Biochemist: What is the starting design, and what is it set against?

Structural biologist: It is an antibody Fv against a DUF1508 domain-containing protein from Fodinibius. Every structure and binding outcome here is computed, not measured.

Target: MSKANKSLEEYYKIGNYRGFYKIREHTYKLSAKTHLTFSNGEKELFASGQFKEEALQKMFVKIDSYLSEQESSKSDSKSIQNSK

Starting Fv, numbered sequentially along each chain: VH: QVQLQQSDAELVKPGASVKISCKASGYTSNNDVFHWVKQKPEQGLEWIGYIFERVGYRKYNEKFKGKATLTADKSSSTAYMQLNSLTSEDSAVYFCKMEGTNYWGQGTTLTVSS VL: DIVMTQSQKFMSTSLGNRVSVTCKASQNVDELLAWFQQKPGQSPKTLIYSASNRASGVPDRFTGSGSGTDFTLTINNVQSEDLAEYFCQQVYKVPDTFGGGTKLEIK

Predicted structure:
Amino acid sequence: MSKANKSLEEYYKIGNYRGFYKIREHTYKLSAKTHLTFSNGEKELFASGQFKEEALQKMFVKIDSYLSEQESSKSDSKSIQNSK
Amino acid sequence: QVQLQQSDAELVKPGASVKISCKASGYTSNNDVFHWVKQKPEQGLEWIGYIFERVGYRKYNEKFKGKATLTADKSSSTAYMQLNSLTSEDSAVYFCKMEGTNYWGQGTTLTVSS
Amino acid sequence: DIVMTQSQKFMSTSLGNRVSVTCKASQNVDELLAWFQQKPGQSPKTLIYSASNRASGVPDRFTGSGSGTDFTLTINNVQSEDLAEYFCQQVYKVPDTFGGGTKLEIK
């Protein structure tokens, strides 16, 4: 089972991904194309895919990237504060 | 079918606070994101923010941060908006709307007068 | 923030005519655009969602079209009860901004 499929399975079971909940889902007319909005209470992220599962996987990548950037920014800020 | 019932009109003095309610009835538990909208005469509609009732997540239009506080009570299917430090600029009709549906509340008129 | 512009603030027409209300987004919103009708003294009513889908109970003389940045609400065979203000709203990215509105007058 691929990592992507495992993340989808967990999301469907738990109902969120790393603290992000779906607040909006739109399926485009005459297609399976899907636009998603997720939020963790601080940040809204947006993703689209040719079908729902692709949109979810793209959203998980965006969430992972956002959280990684927050960890880096937090680490950088802490390094600056500690450089005295 | 969902219906949204808002609390009655309010007449208040400047500097006061008010808490407007929006009670949902007939809804399933699929989506509980409530949006709030302000309408002043001749100024159109302004999006205030949303609250995701299930987990308490909120988002505010930057213009309304500090003015509005969104809360919810899942047990009563009611969303609330508190408006603080009221001025005449806050006199408006306030609507709630449920995400993913066509349902708007009937509106709550707020009049701030000395 | 995505700015929604309705360049026509007022429109006037006669019973039975066809009118078009326009809405332009400052950036792409795909088809995630809704149209609302607000009659005097009432709350807004959803007419169109996803640019072209009529909400339940909305007469088929109301049609929506467009995608991306340019959108149109068309009212065919205008009736006296269509006296209202019409707003667009994008729901592509929060904050869900509204157009300034178009007031339809019926002669």

Heavy CDR-H2 lies over target Tyr21, Ile23 and Glu44. The light chain covers target His26, Tyr28 and His35, while heavy Glu99 and light Asp96 form salt bridges with target Arg24.

Biochemist: The first round is light p.Tyr92Phe, in CDR-L3. Tyr92 packs against target His35 and hydrogen-bonds to it through the backbone. What happens?

Structural biologist: The mutation is predicted to be neutral, so Tyr92 stays. Phenylalanine keeps both interactions, suggesting the hydroxyl is dispensable.

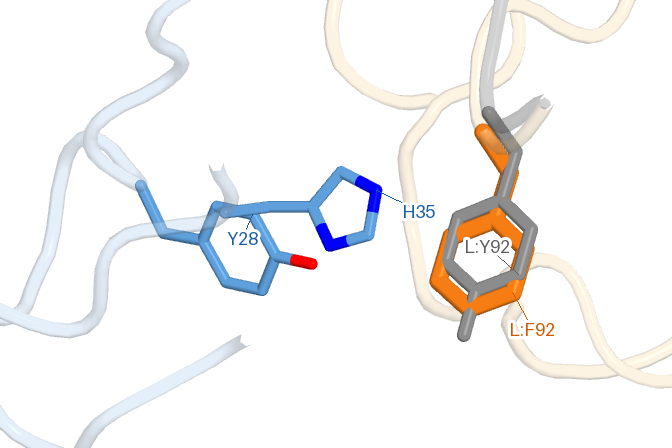
Light p.Tyr92Phe near target Tyr28 and His35, with the old side chain gray, the new one orange and target residues blue. These views use one predicted model apiece and draw its polar contacts as dashes; the text counts only contacts that most of the models share.

Biochemist: And heavy p.Phe52Leu, where the CDR-H2 ring rests on target Tyr21 and Ile23?

Structural biologist: The modelled interface improves, making this the baseline. Leucine touches the same residues and may fit that hydrophobic patch more comfortably. Light CDR-L1 contacts also rearrange, so the cause is uncertain.

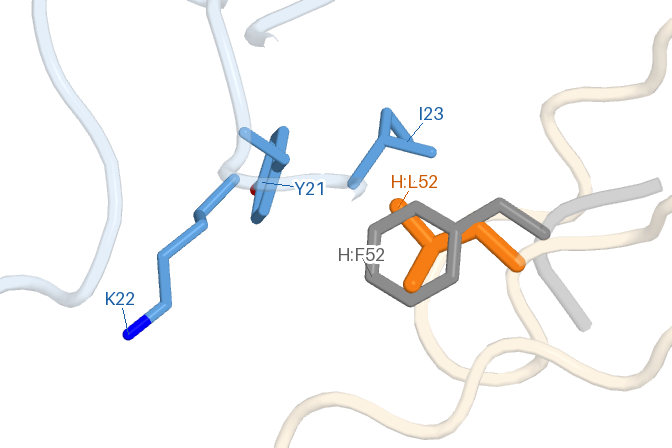
Heavy p.Phe52Leu with target Tyr21 and Ile23.

Biochemist: Nearby, heavy Val55 leans on target Tyr21. What about p.Val55Ala?

Structural biologist: It scores level with the baseline and is not kept. Alanine still reaches Tyr21, so a methyl group apparently suffices.

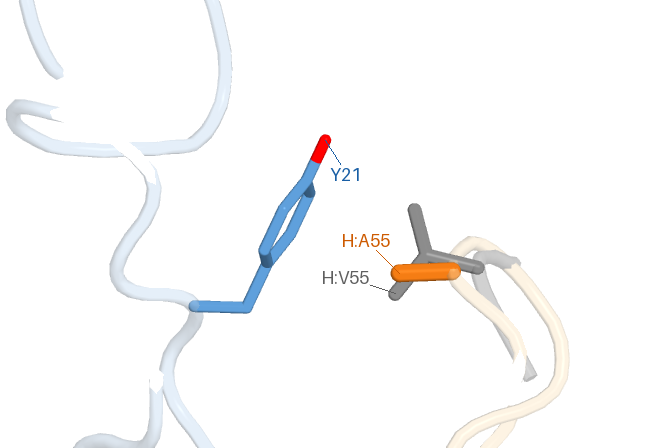
Heavy p.Val55Ala beside target Tyr21.

Biochemist: Heavy Tyr57 hydrogen-bonds to the target's Gly19 backbone and covers Tyr21, Ser39, Asn40 and Gly41. How does p.Tyr57Ile fare?

Structural biologist: It is predicted to be neutral, and tyrosine remains. Isoleucine loses the hydrogen bond but preserves the packing, which probably matters more.

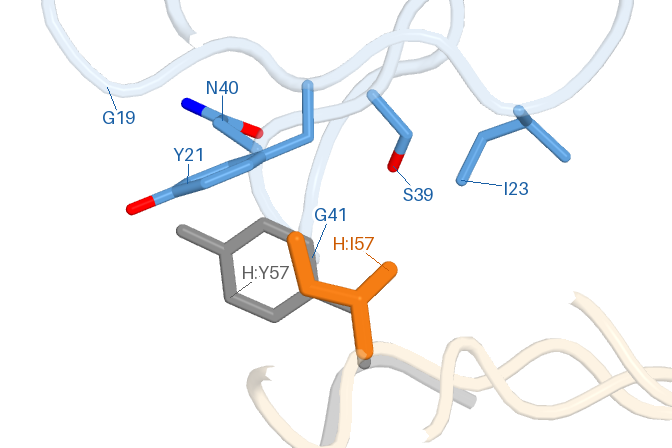
Heavy p.Tyr57Ile among target Gly19, Tyr21 and Ser39 to Gly41.

Biochemist: And heavy p.Tyr57Pro, against that same surface?

Structural biologist: The modelled interaction gets weaker, so it is dropped. Proline touches only Tyr21, and heavy Leu52 and Arg54 lose packing too. It probably covers too little and may distort the loop.

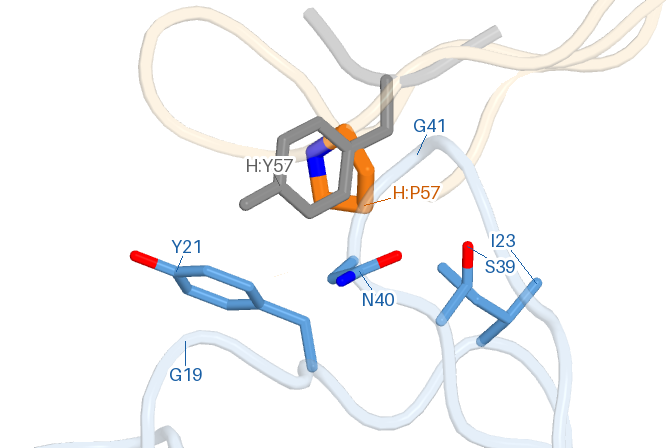
Heavy p.Tyr57Pro with target Tyr21 and Ser39 to Gly41.

Biochemist: Next come heavy p.Arg54Ile and p.Val55Asp together. Both original residues contact target Tyr21.

Structural biologist: The pair is far less likely to bind, by the model, and is discarded. No reliable placement emerges. Carboxylate against an aromatic ring could be costly, but the mutations cannot be separated.

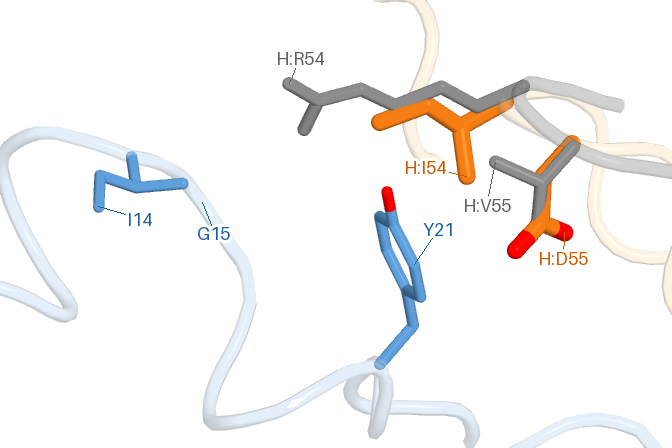
Heavy p.Arg54Ile and p.Val55Asp, overlaid on the earlier pose, near target Ile14, Gly15 and Tyr21.

Biochemist: What about heavy p.Val55Thr alone, at that Tyr21 contact?

Structural biologist: It scores far below the baseline, with no dependable binding geometry, so valine stays. Threonine is about valine's size and alanine is tolerated, which points to polarity as the problem.

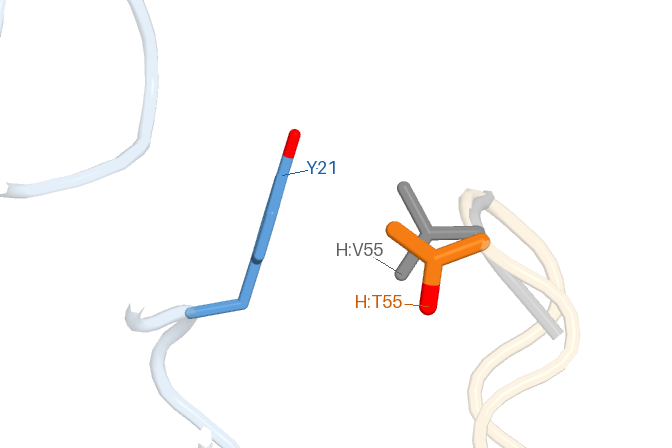
Heavy p.Val55Thr, overlaid on the earlier pose, beside target Tyr21.

Biochemist: And heavy p.Arg54His, replacing the arginine that lies against target Tyr21?

Structural biologist: The modelled interaction barely changes, and Arg54 is retained. Histidine also packs there, so a full positive charge seems unnecessary.

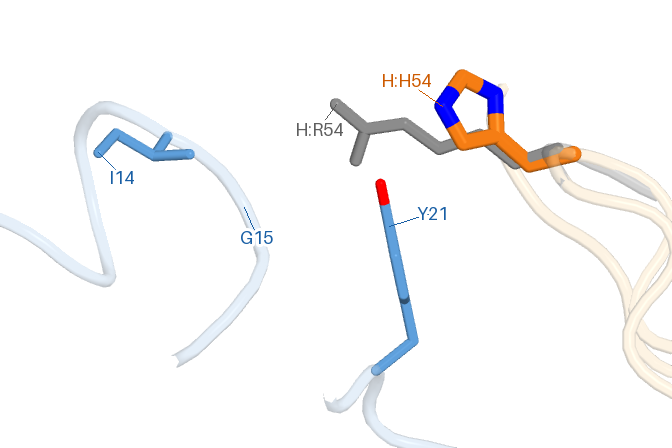
Heavy p.Arg54His near target Ile14, Gly15 and Tyr21.

Biochemist: In CDR-L3, light Asp96 pairs with target Arg24. What does p.Asp96Tyr do?

Structural biologist: The modelled interface deteriorates sharply, and aspartate stays. Tyrosine lies against Arg24 without forming a salt bridge, probably leaving that charge poorly compensated.

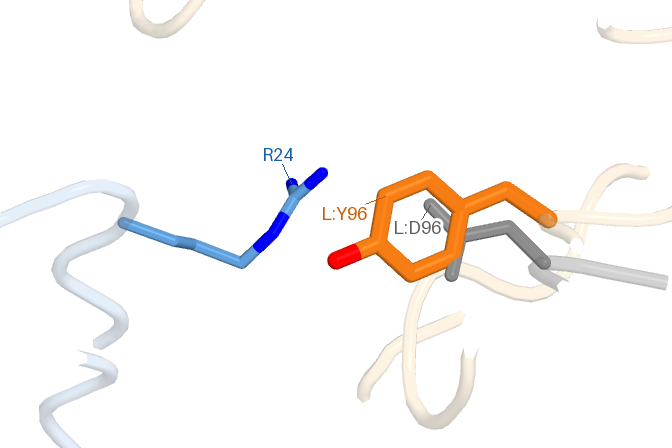
Light p.Asp96Tyr with target Arg24.

Biochemist: Now heavy p.Tyr57Arg with light p.Tyr92Lys. Tyr57 spans target Gly19, Tyr21 and Ser39 to Gly41, while Tyr92 now just grazes target Phe46.

Structural biologist: Together they are predicted to be strongly deleterious, and neither is kept. The model cannot settle on a pose. Both replace rings with flexible cations, and either could be responsible.

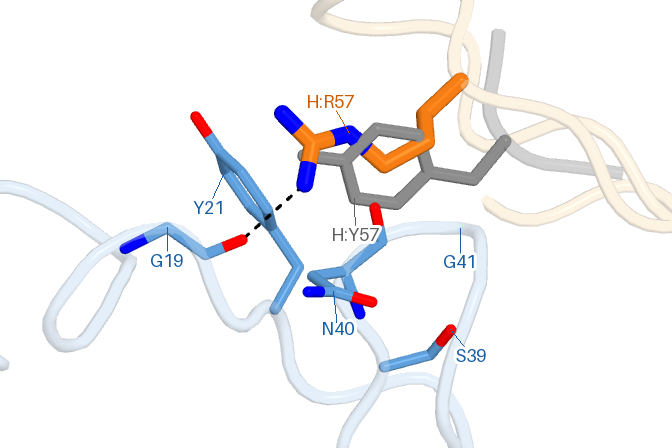
Heavy p.Tyr57Arg with target Gly19, Tyr21 and Ser39 to Gly41.

Biochemist: What of light p.Asn53Asp with light p.Lys93Arg? Asn53, in CDR-L2, touches target Lys29, and Lys93 has no consistent partner in the baseline.

Structural biologist: The pair is predicted to be beneficial, and both enter the baseline. Asp53 adds a hydrogen bond to Lys29's backbone, while Arg93 rests on target Phe46. An acid near lysine and a guanidinium near an aromatic ring are both plausible gains, but neither is isolated.

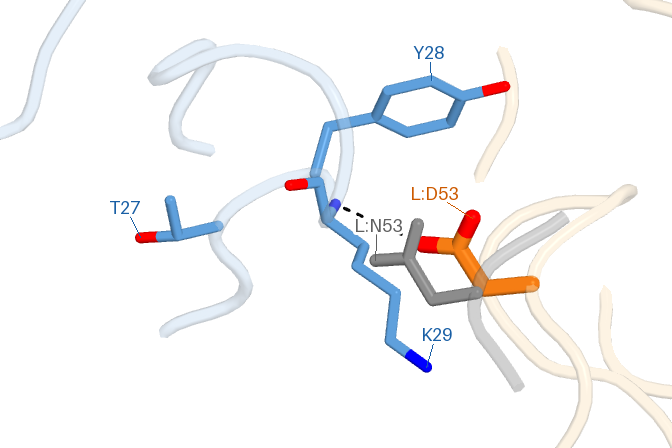
Light p.Asn53Asp beside target Thr27, Tyr28 and Lys29.

Biochemist: Heavy Tyr50 contacts target Ile23 and hydrogen-bonds to Glu44. How does p.Tyr50Phe compare?

Structural biologist: It is much less likely to bind, by the model, and is rejected. No convincing pose remains. Only the hydroxyl is removed, so its bond to Glu44 looks like an anchor.

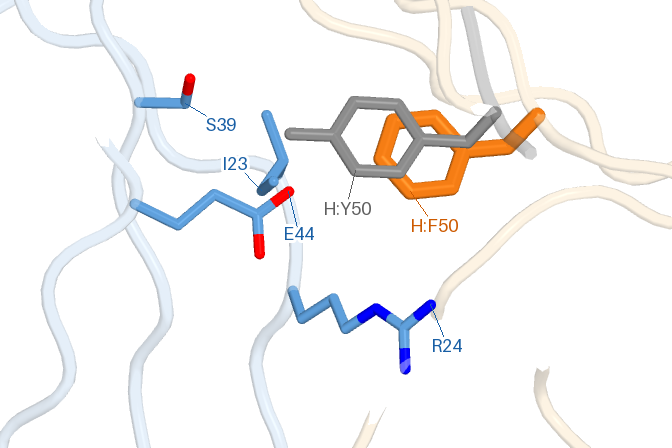
Heavy p.Tyr50Phe with target Ile23, Ser39 and Glu44.

Biochemist: Light Ser50 hydrogen-bonds to target His26 and touches Tyr28. What about p.Ser50Tyr?

Structural biologist: It scores about the same, so serine remains. Tyrosine also bonds to His26 and spreads across His26, Thr27 and Tyr28. There seems to be room, but little reward for filling it.

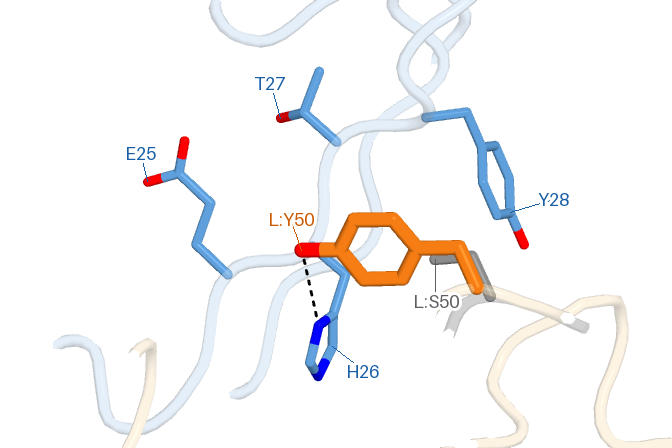
Light p.Ser50Tyr along target His26, Thr27 and Tyr28.

Biochemist: And light p.Asp53His, where aspartate touches target Lys29 and bonds to its backbone?

Structural biologist: That is predicted to be neutral, leaving Asp53 in place. Histidine keeps those contacts and reaches Tyr28, so negative charge appears optional here.

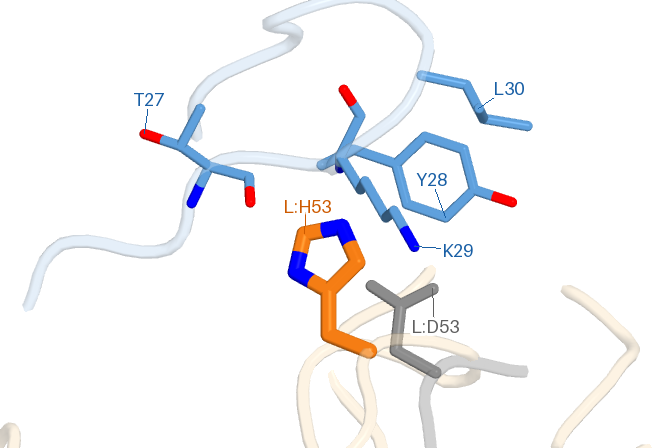
Light p.Asp53His near target Tyr28 and Lys29.

Biochemist: Light Val91 packs against target Arg24 and bonds to it through the backbone. What does p.Val91Glu bring?

Structural biologist: The modelled interface holds steady, and valine stays. Glutamate preserves those interactions and adds a hydrogen bond to target His26, perhaps offset by the cost of shedding water.

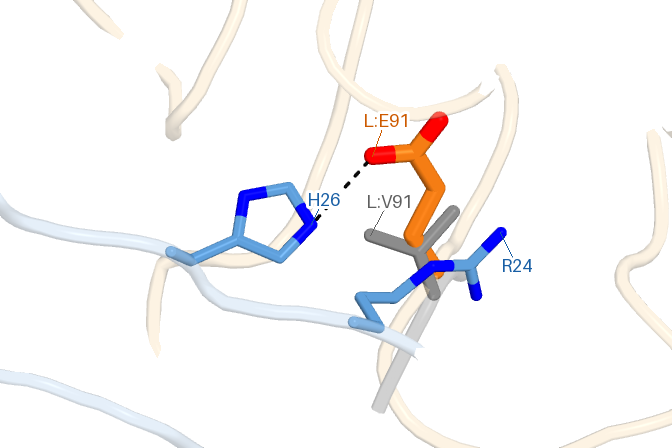
Light p.Val91Glu with target Arg24 and His26.

Biochemist: In CDR-L1, light Glu31 touches target Tyr28 and forms a salt bridge with Lys33. What happens with p.Glu31Arg?

Structural biologist: The modelled interaction gets stronger, and this becomes the baseline. Arg31 packs against Tyr28 and makes a backbone hydrogen bond to it. Light Asp30 takes over the Lys33 bridge and bonds to Tyr28 and His35, though light Asp53 loses its bond to Lys29. Replacing one of the adjacent acids may let the other sit better.

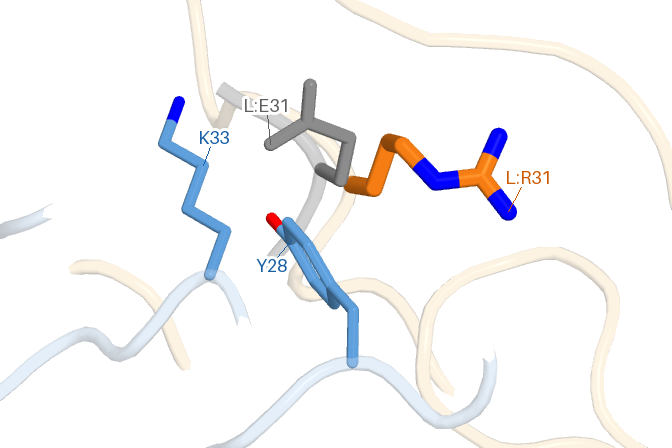
Light p.Glu31Arg with target Tyr28 and Lys33.

Biochemist: And light p.Tyr92Trp with light p.Asp96Asn? Tyr92 brushes target His35 and Phe46, and Asp96 bridges to Arg24.

Structural biologist: The pair scores far below the baseline and is set aside. Trp92 packs against His35, while Asn96 offers Arg24 only a neutral hydrogen bond. Losing the charge would fit the p.Asp96Tyr result, although tryptophan may contribute.

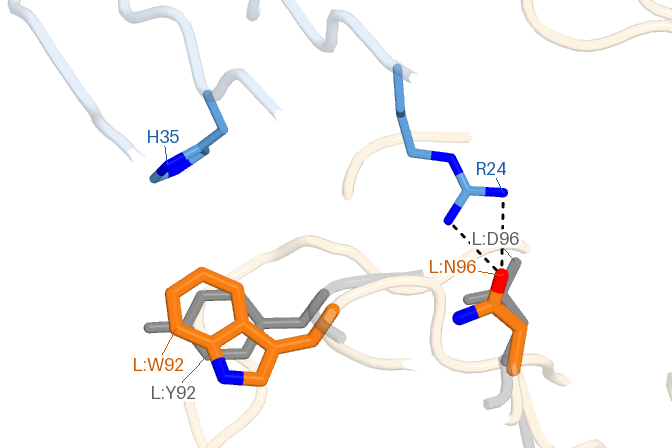
Light p.Tyr92Trp and p.Asp96Asn with target Arg24 and His35.

Biochemist: Which design comes out best overall?

Structural biologist: The one carrying heavy p.Phe52Leu and light p.Glu31Arg, p.Asn53Asp and p.Lys93Arg. It scores far above the start, with a confidently predicted interface.

Final Fv: VH: QVQLQQSDAELVKPGASVKISCKASGYTSNNDVFHWVKQKPEQGLEWIGYILERVGYRKYNEKFKGKATLTADKSSSTAYMQLNSLTSEDSAVYFCKMEGTNYWGQGTTLTVSS VL: DIVMTQSQKFMSTSLGNRVSVTCKASQNVDRLLAWFQQKPGQSPKTLIYSASDRASGVPDRFTGSGSGTDFTLTINNVQSEDLAEYFCQQVYRVPDTFGGGTKLEIK

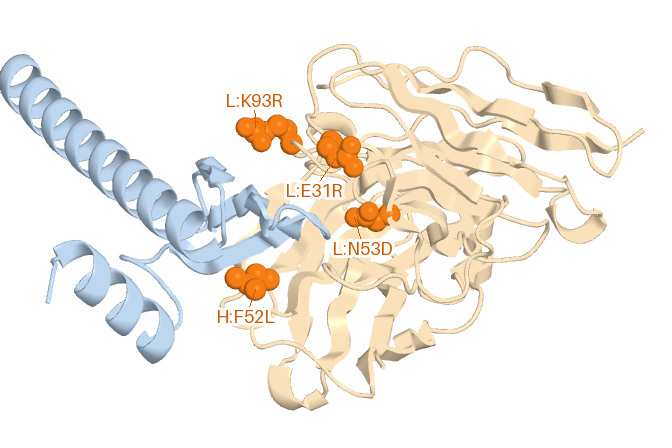
The final complex, with the target pale blue, the binder pale orange and side chains differing from the start as orange spheres.

Biochemist: So what does this target want from a binder?

Structural biologist: The predictions favor a tyrosine hydroxyl at heavy 50 for target Glu44, and an acid at light 96, alongside heavy Glu99, for target Arg24. Around target Tyr21 and Ile23, they favor leucine at heavy 52, a small nonpolar residue at heavy 55, and enough bulk at heavy 57 to reach Ser39 through Gly41.

On the light chain, they favor Asp30 with Arg31 facing target Tyr28, Lys33 and His35, plus Asp53 and Arg93 as a pair. Heavy 54 and light 50, 53 and 91 tolerate the alternatives tried singly, and extra contacts alone bring no predicted gain. The changes to avoid, by the model, are polarity at heavy 55, proline at heavy 57, and losing the heavy Tyr50 hydroxyl or the light Asp96 charge.